Designing a minibinder against a plant LOB domain protein

The target is a LOB domain-containing protein from the flowering-plant group Pentapetalae, and the sequence may cover just one domain. Its site is a mostly helical surface where hydrophobic side chains lie among charged and polar ones. All structures and outcomes here are computed predictions, and none comes from an experiment.

Target sequence: MSTSTRCAACRFLRRRCRQDCVLAPYFPPTNPQRFANVHKVFGASKITELLKQLPVHLRYDAAECMSIEAASRARDPVYGCVGVISQLQQHIIDVQSELVKIKSELAVHNAQQQLQLENGERASEQQQDELLWLGSTQHDPLNLDQLLIQANDYQKSHF

Starting binder, 63 residues: MTLKEIKKILQELMSFMGVEYLLNIRASKRDGSSKEAIKNLGKDINQAIKLLKIVEKLEKKEE

The predicted pose of the binder on its target:
């Protein structure tokens, strides 16, 4: 029964912080605003229930994600973090569309060059490798899941 | 049920969708799991945003 320092959650809630407090490991008293933000969005009861439903090894990540959402909702009360997620998804779609256009333009250019080769010009080995690469169908040359992971890393470094 | 109540419920659901999405991103970074869940959650997030925009337009009509 620590009397010197309650976790930020129990201090905010004006309650005794027991040694088995579910919230204490994730809401230290050194950052009281973190709990205040998360509580405003989720409420103490829901925060506790979400953490209890998860295996202990996932609870730290869950608390971090709730903190990110709460901070995001302070900046964008309407959409929270899903607004940023959706904007990043759209930016990824736009980049993929641009890459498809560029790849298509190169394929057309190389097809025109292939016609010139059939009329008597011999391609270098490098040009033949490029044609094979452009003609091959990669199953997913831009994996959307990988791009979303990279975009979320970028977003986290700028929040 | 009022439009304000629907909006509040939808925004609460979107907060949970955001948390779940971020959790799956972290899991995917650790072991490559959850890729299908991330894809499906992204689609659900986009649908929730479309619904919220509809609710906001309807709120403006009532004003």
């Amino acid at each position: 029964m620590s009397t010197s320092t309650r976790c930020a959650a129990c201090r905010f809630l004006r309650r005794r912080c027991r040694q088995d407090c579910v919230l204490a490991p994730y809401f230290p008293p050194t950052n009281p605003q973190r709990f205040a933000n998360v509580h405003k969005v989720f409420g103490a009861s829901k925060i506790t229930e979400l953490l209890k439903q998860l295996p202990v090894h996932l609870r730290y990540d869950a608390a971090e994600c709730m903190s990110i959402e709460a901070a995001s909702r302070a900046r964008d009360p309407v959409y929270g973090c899903v607004g940023v997620i959706s904007q990043l998804q759209q930016h990824i779609i736009d980049v993929q569309s641009e890459l498809v256009k560029i790849k298509s333009e190169l394929a057309v250019h190389n097809a025109q060059q292939q016609l010139q080769l059939e009329n008597g010009e011999r391609a270098s080995e490098q040009q033949q490798d490029e044609l094979l690469w452009l003609g091959s169908t990669q199953h997913d040359p831009l994996n959307l899941d990988q791009l979303l992971i990279q975009a979320n890393d970028y977003q986290k470094s700028h929040f | 049920m009022t439009l304000k109540e629907i909006k509040k419920i939808l925004q609460e659901l979107m907060s949970f969708m955001g948390v779940e999405y971020l959790l799956n991103i972290r899991a995917s970074k650790r072991d490559g799991s959850s890729k299908e869940a991330i894809k499906n959650l992204g689609k659900d997030i986009n649908q929730a945003i479309k619904l919220l925009k509809i609710v906001e337009k309807l709120e403006k009509k009532e004003e």

In the starting model, the binder's first helix runs across target F42, C65, E69 and D61 and also reaches target I149. Its second helix lies against target Y79, V82 and S86. In each round, a script makes substitutions in the baseline, meaning the best binder so far, and the variant is compared with that baseline.

Round 1. M17L is strongly disfavored by the calculation. Binder M17, in the first helix, only grazes target V82, and the variant has no reliable docked arrangement. So slight a contact does not explain the result. Branched leucine may fit the binder's own packing less well than flexible methionine.

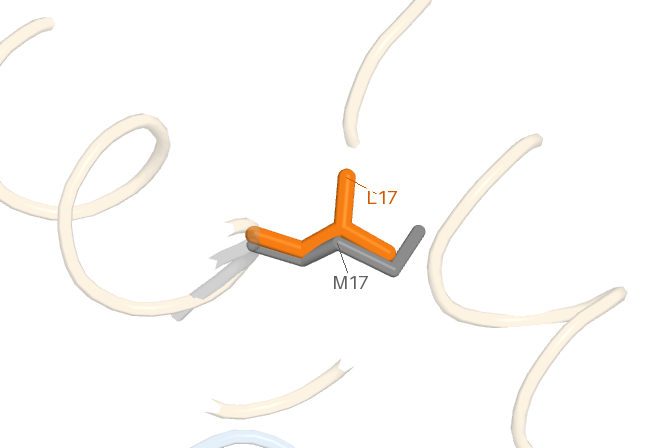
M17L overlaid on the earlier pose, with the old side chain gray and the new one orange; target residues, blue in the close-ups, are too distant to appear here. The close-ups each come from a single predicted structure, whose polar contacts are dashed; a bond that most other predictions lack is treated as absent in the text.

Round 2. I25A is expected to hurt binding badly. Binder I25 rests against target I149 and N152, and with alanine the model cannot settle on a placement. Trimming the side chain to a methyl group plausibly removes hydrophobic surface that steadies this end of the first helix.

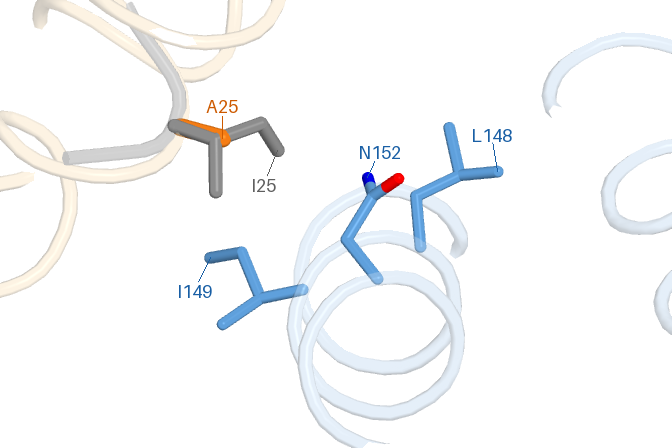
I25A overlaid on the earlier pose, with target L148, I149 and N152.

Round 3. S15R/N46Q is heavily disfavored. Binder S15 sits against target F42 and hydrogen-bonds to target E69 and R73, while N46, on the binder's second helix, hydrogen-bonds to target S86 and Q89. The variant yields no trustworthy complex. Arginine may crowd the site and repel target R73, or glutamine may overreach its partners, but the effects cannot be separated.

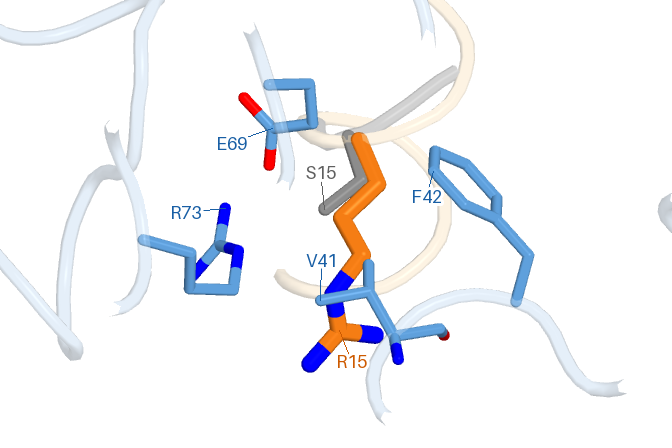
S15R overlaid on the earlier pose, with target V41, F42, E69 and R73.

Round 4. A27I/L52M is strongly favored by the calculation. Binder A27 has no lasting contact, whereas isoleucine reaches target L58. On the second helix, methionine keeps leucine's contact with target Y79 and adds target V78. Binder L23 also shifts from target C65 toward L54. Wider hydrophobic coverage at both ends of the site is a likely reason, though the credit belongs to the pair. Both substitutions enter the baseline.

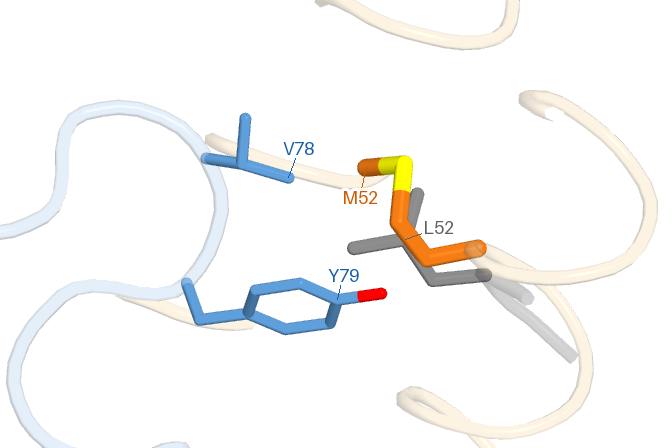
L52M with target V78 and Y79.

Round 5. N24R leaves predicted binding about the same. Neither asparagine nor arginine at this first-helix position holds a steady contact with the target, so the added length and charge appear to find no partner. The baseline keeps N24.

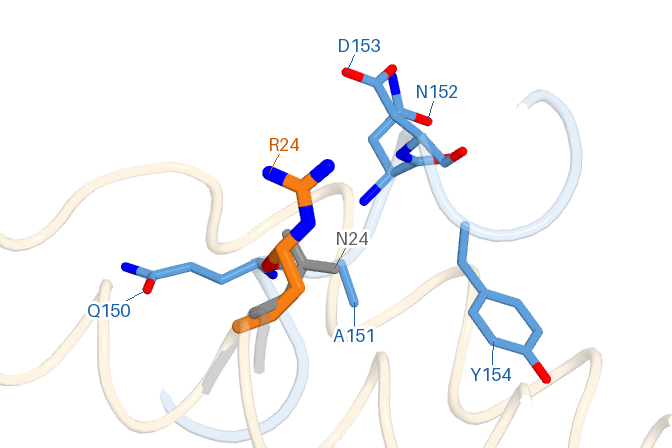
N24R with target Q150, A151, N152, D153 and Y154.

Round 6. K35N/I45K is expected to hurt a great deal. Binder K35 lies against target D145, which asparagine only brushes. Lysine at 45 retains isoleucine's contacts with target V82 and I85 and adds hydrogen bonds to target S86 and Q89, while binder S15 loses its bond to target E69. The new bonds may not repay the cost of putting a charge beside hydrophobic residues, although K35N could also be responsible.

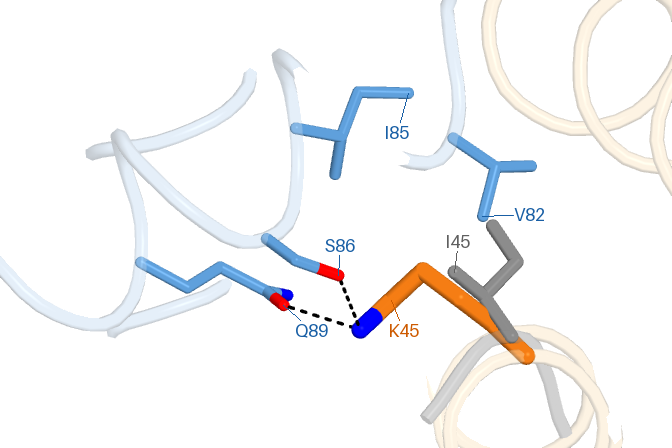
I45K with target V82, I85, S86 and Q89.

Round 7. The calculation strongly disfavors V19R/K29W. Binder V19 nestles among target F42, C65, M66 and E69. Arginine touches the same residues, but neighboring binder S15 loses its packing, suggesting that a long, charged group suits this largely nonpolar spot poorly. Tryptophan at 29 also gives up lysine's contact with target I149 and salt bridge to target D153. Either substitution could account for the drop.

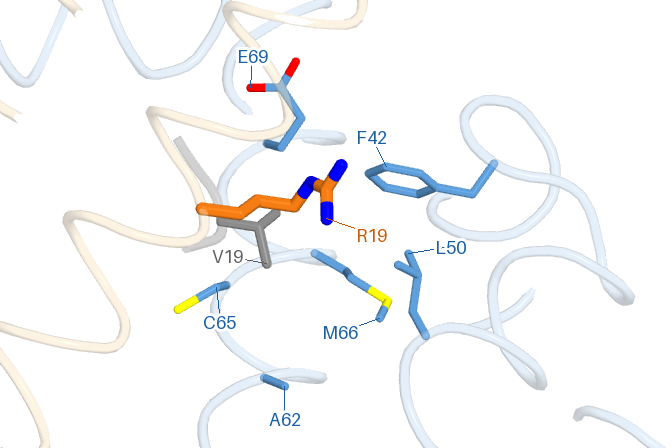
V19R with target F42, L50, A62, C65, M66 and E69.

Round 8. Y21I/K53L is disfavored. Binder position 21 still meets target I85, and position 53 still only skims target Y79. Elsewhere, binder Q11 and S15 lose hydrogen bonds to the target's P77 backbone and E69. The first helix may sit differently without the large tyrosine ring, but the local contacts offer no clear cause.

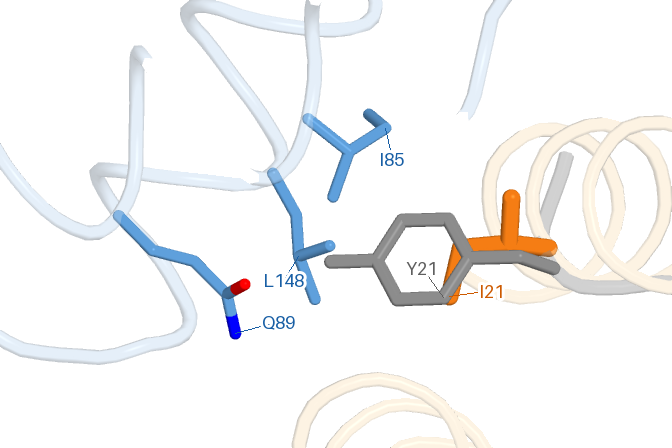
Y21I with target I85, Q89 and L148.

Round 9. R30N is expected to hurt. Binder R30 forms a salt bridge with target D61, whereas the shorter, neutral asparagine makes no stable contact. Binder I25 and K29 also lose packing against target N152 and I149, respectively. Because the substitution comes alone, it supports keeping a long, positive side chain opposite this aspartate.

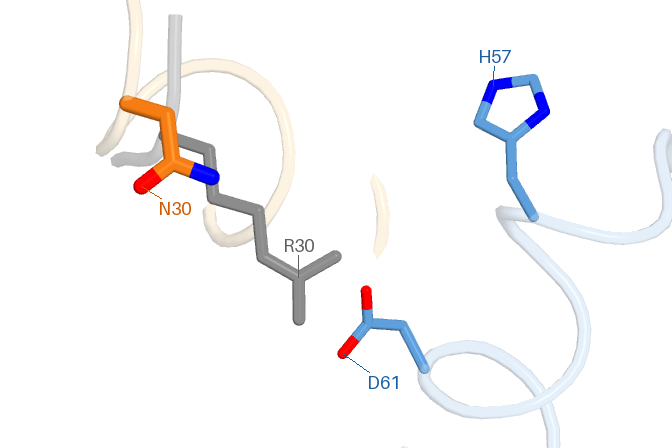
R30N with target H57 and D61.

Round 10. Q11I/S15T is favored by the calculation. Binder Q11 gives up hydrogen bonds involving target R73 and P77, and isoleucine makes only light contact there. Threonine at 15 loses serine's bond to target E69 but keeps the one to target R73 and now packs against that arginine too. Binder M14 gains target V78, and binder L22 gains target C81. Closer nonpolar packing seems to outweigh the lost bonds, with neither substitution tested alone. Both are carried forward.

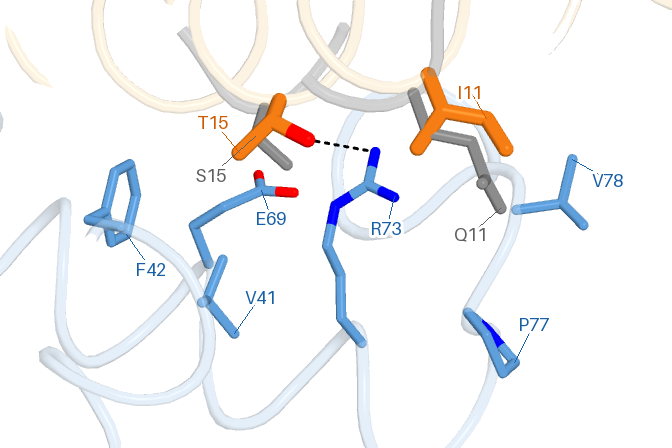
S15T and Q11I with target V41, F42, E69, R73, P77 and V78.

Round 11. M14I/I27A is expected to hurt severely. In the baseline, binder M14 spans target V78, Y79 and V82, and binder I27 covers target L58. The variant cannot be docked with confidence. Both replacements have less reach, so hydrophobic packing may suffer at either end of the site.

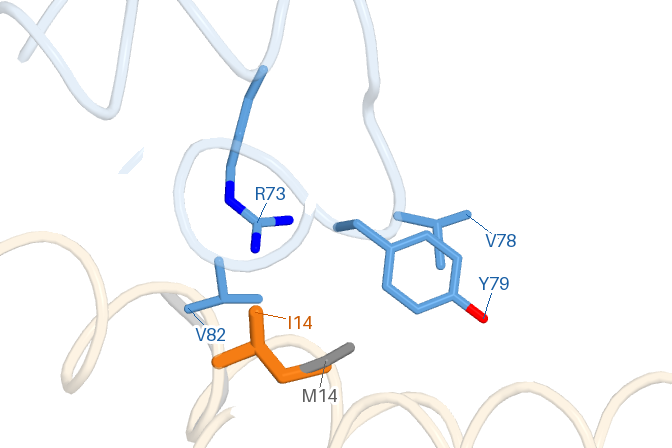
M14I overlaid on the earlier pose, with target R73, V78, Y79 and V82.

Round 12. T15S/I27A, which restores two starting residues, is strongly disfavored. Serine still touches target F42 and E69 but loses both packing and hydrogen bonding with target R73. Alanine leaves target L58, and binder L23 slips from target L54 back to C65. This fits a role for threonine's extra methyl group and isoleucine's bulk, without showing which matters more.

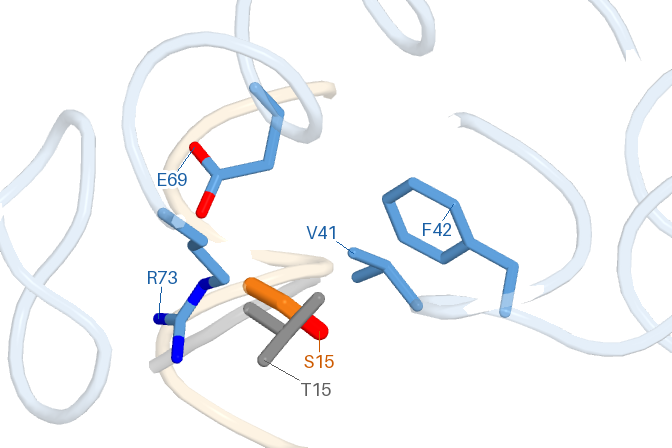
T15S with target V41, F42, E69 and R73.

Round 13. For M14N/K35R, the expected harm is large. Asparagine at binder position 14 keeps target V82 but loses V78 and Y79. Position 35 merely trades a faint contact with target D145 for one with Q146. The short, polar side chain on a hydrophobic patch is the likelier culprit, though it is not isolated.

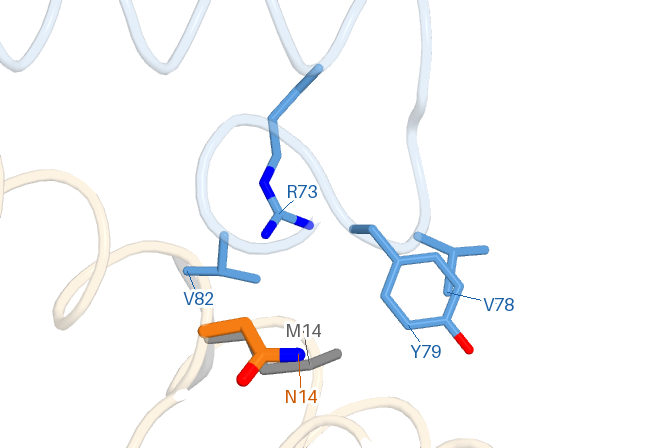
M14N with target R73, V78, Y79 and V82.

Round 14. M52F is roughly neutral in the calculation. Phenylalanine covers target V78 and Y79 as methionine does. Binder N46 gains a hydrogen bond to target Q89, while binder E56 loses one to target Y79. The position appears to accept either large hydrophobic residue, and M52 stays.

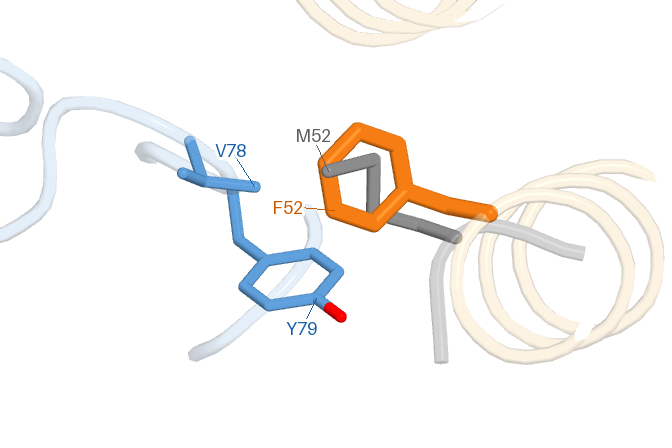
M52F with target V78 and Y79.

Round 15. L23Y is expected to hurt considerably. Binder L23 fits against target L54, D61 and A62, and tyrosine leaves the model without a dependable binding position. Its rigid ring and hydroxyl are probably too much for a space that suits leucine.

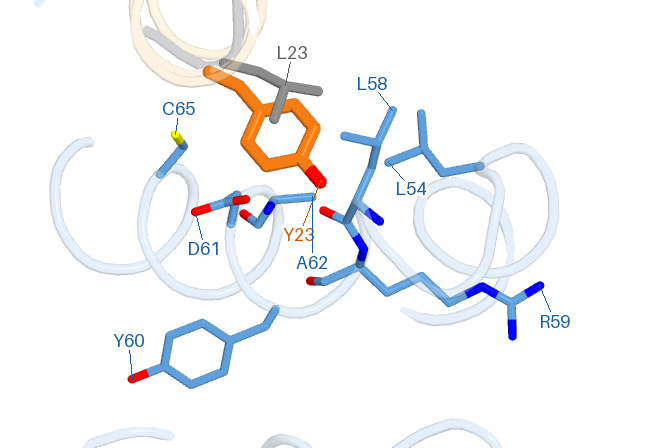
L23Y overlaid on the earlier pose, with target L54, L58, R59, Y60, D61, A62 and C65.

Round 16. L51Q is expected to help. Neither residue at this second-helix position steadily touches the target, so direct contacts do not explain the gain. Elsewhere, binder I11 settles onto target V78, binder N46 bonds to target Q89, and binder I25 leaves target N152. Glutamine may subtly alter how the helices sit. It joins the baseline.

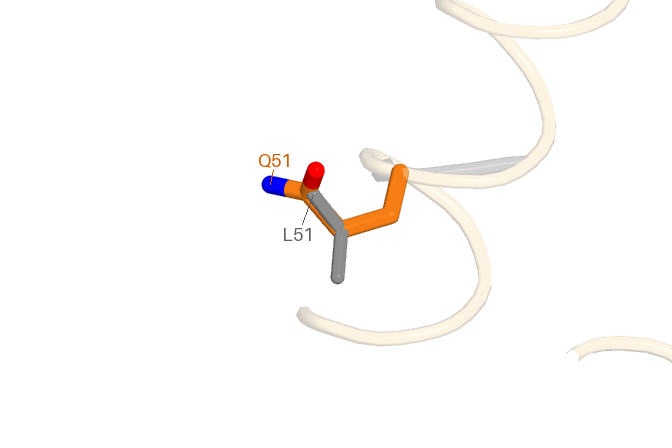
L51Q, with no target residue near enough to be drawn.

Round 17. M14R/L23I is sharply disfavored by the calculation. Binder M14 lies on target V78, Y79 and V82, and binder L23 on target L54 and D61; the variant has no convincing placement. Arginine brings charge to a hydrophobic patch, and isoleucine branches closer to the backbone than leucine. Either could spoil the fit.

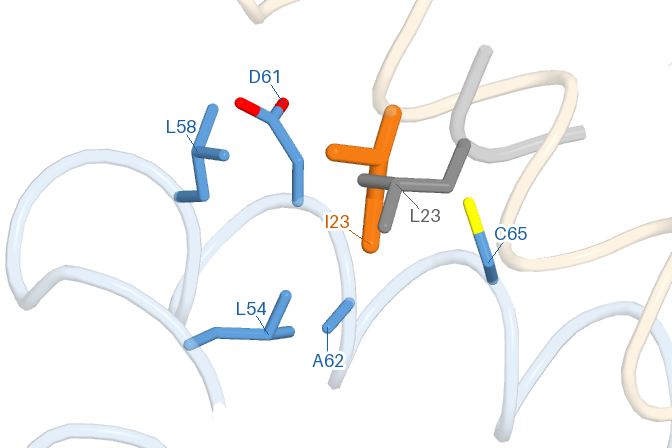
L23I overlaid on the earlier pose, with target L54, L58, D61, A62 and C65.

The best design overall is the baseline from round 16, carrying Q11I/S15T/A27I/L51Q/L52M. It is strongly favored over the start, and its interface is predicted with confidence.

Final binder: MTLKEIKKILIELMTFMGVEYLLNIRISKRDGSSKEAIKNLGKDINQAIKQMKIVEKLEKKEE

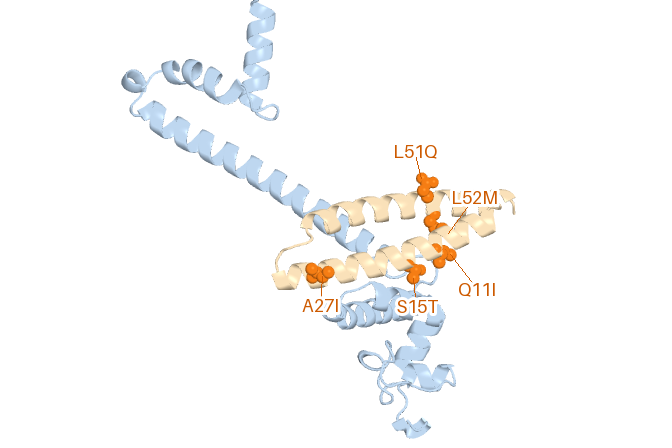
The final complex, with the target pale blue, the binder pale orange and the side chains that differ from the start as orange spheres.

The predictions favor a broad hydrophobic face with well-placed polar partners. Binder I11, M14, I45, I49 and M52 cover the target patch formed by V78, Y79, V82 and I85, with phenylalanine also tolerated at 52. Binder F16, V19 and L22 pack around target F42 and C65, while binder L23 and I27 meet target L54 and L58. Binder T15 offers a small side chain that both packs and hydrogen-bonds with target R73. Target D61 calls for positive charge, supplied by binder R26 and R30, and binder N46 and E56 provide hydrogen bonds to target S86, Q89 and Y79.

The calculation also favors keeping binder M17 and I25 and using glutamine at 51, although none has a steady target contact in the final model. It argues against tyrosine at binder position 23 and against giving up the salt bridge at 30. With less certainty, since the evidence comes from paired substitutions, it advises against charge at 14, 19 or 45, arginine at 15, and shorter side chains at 14 or 27.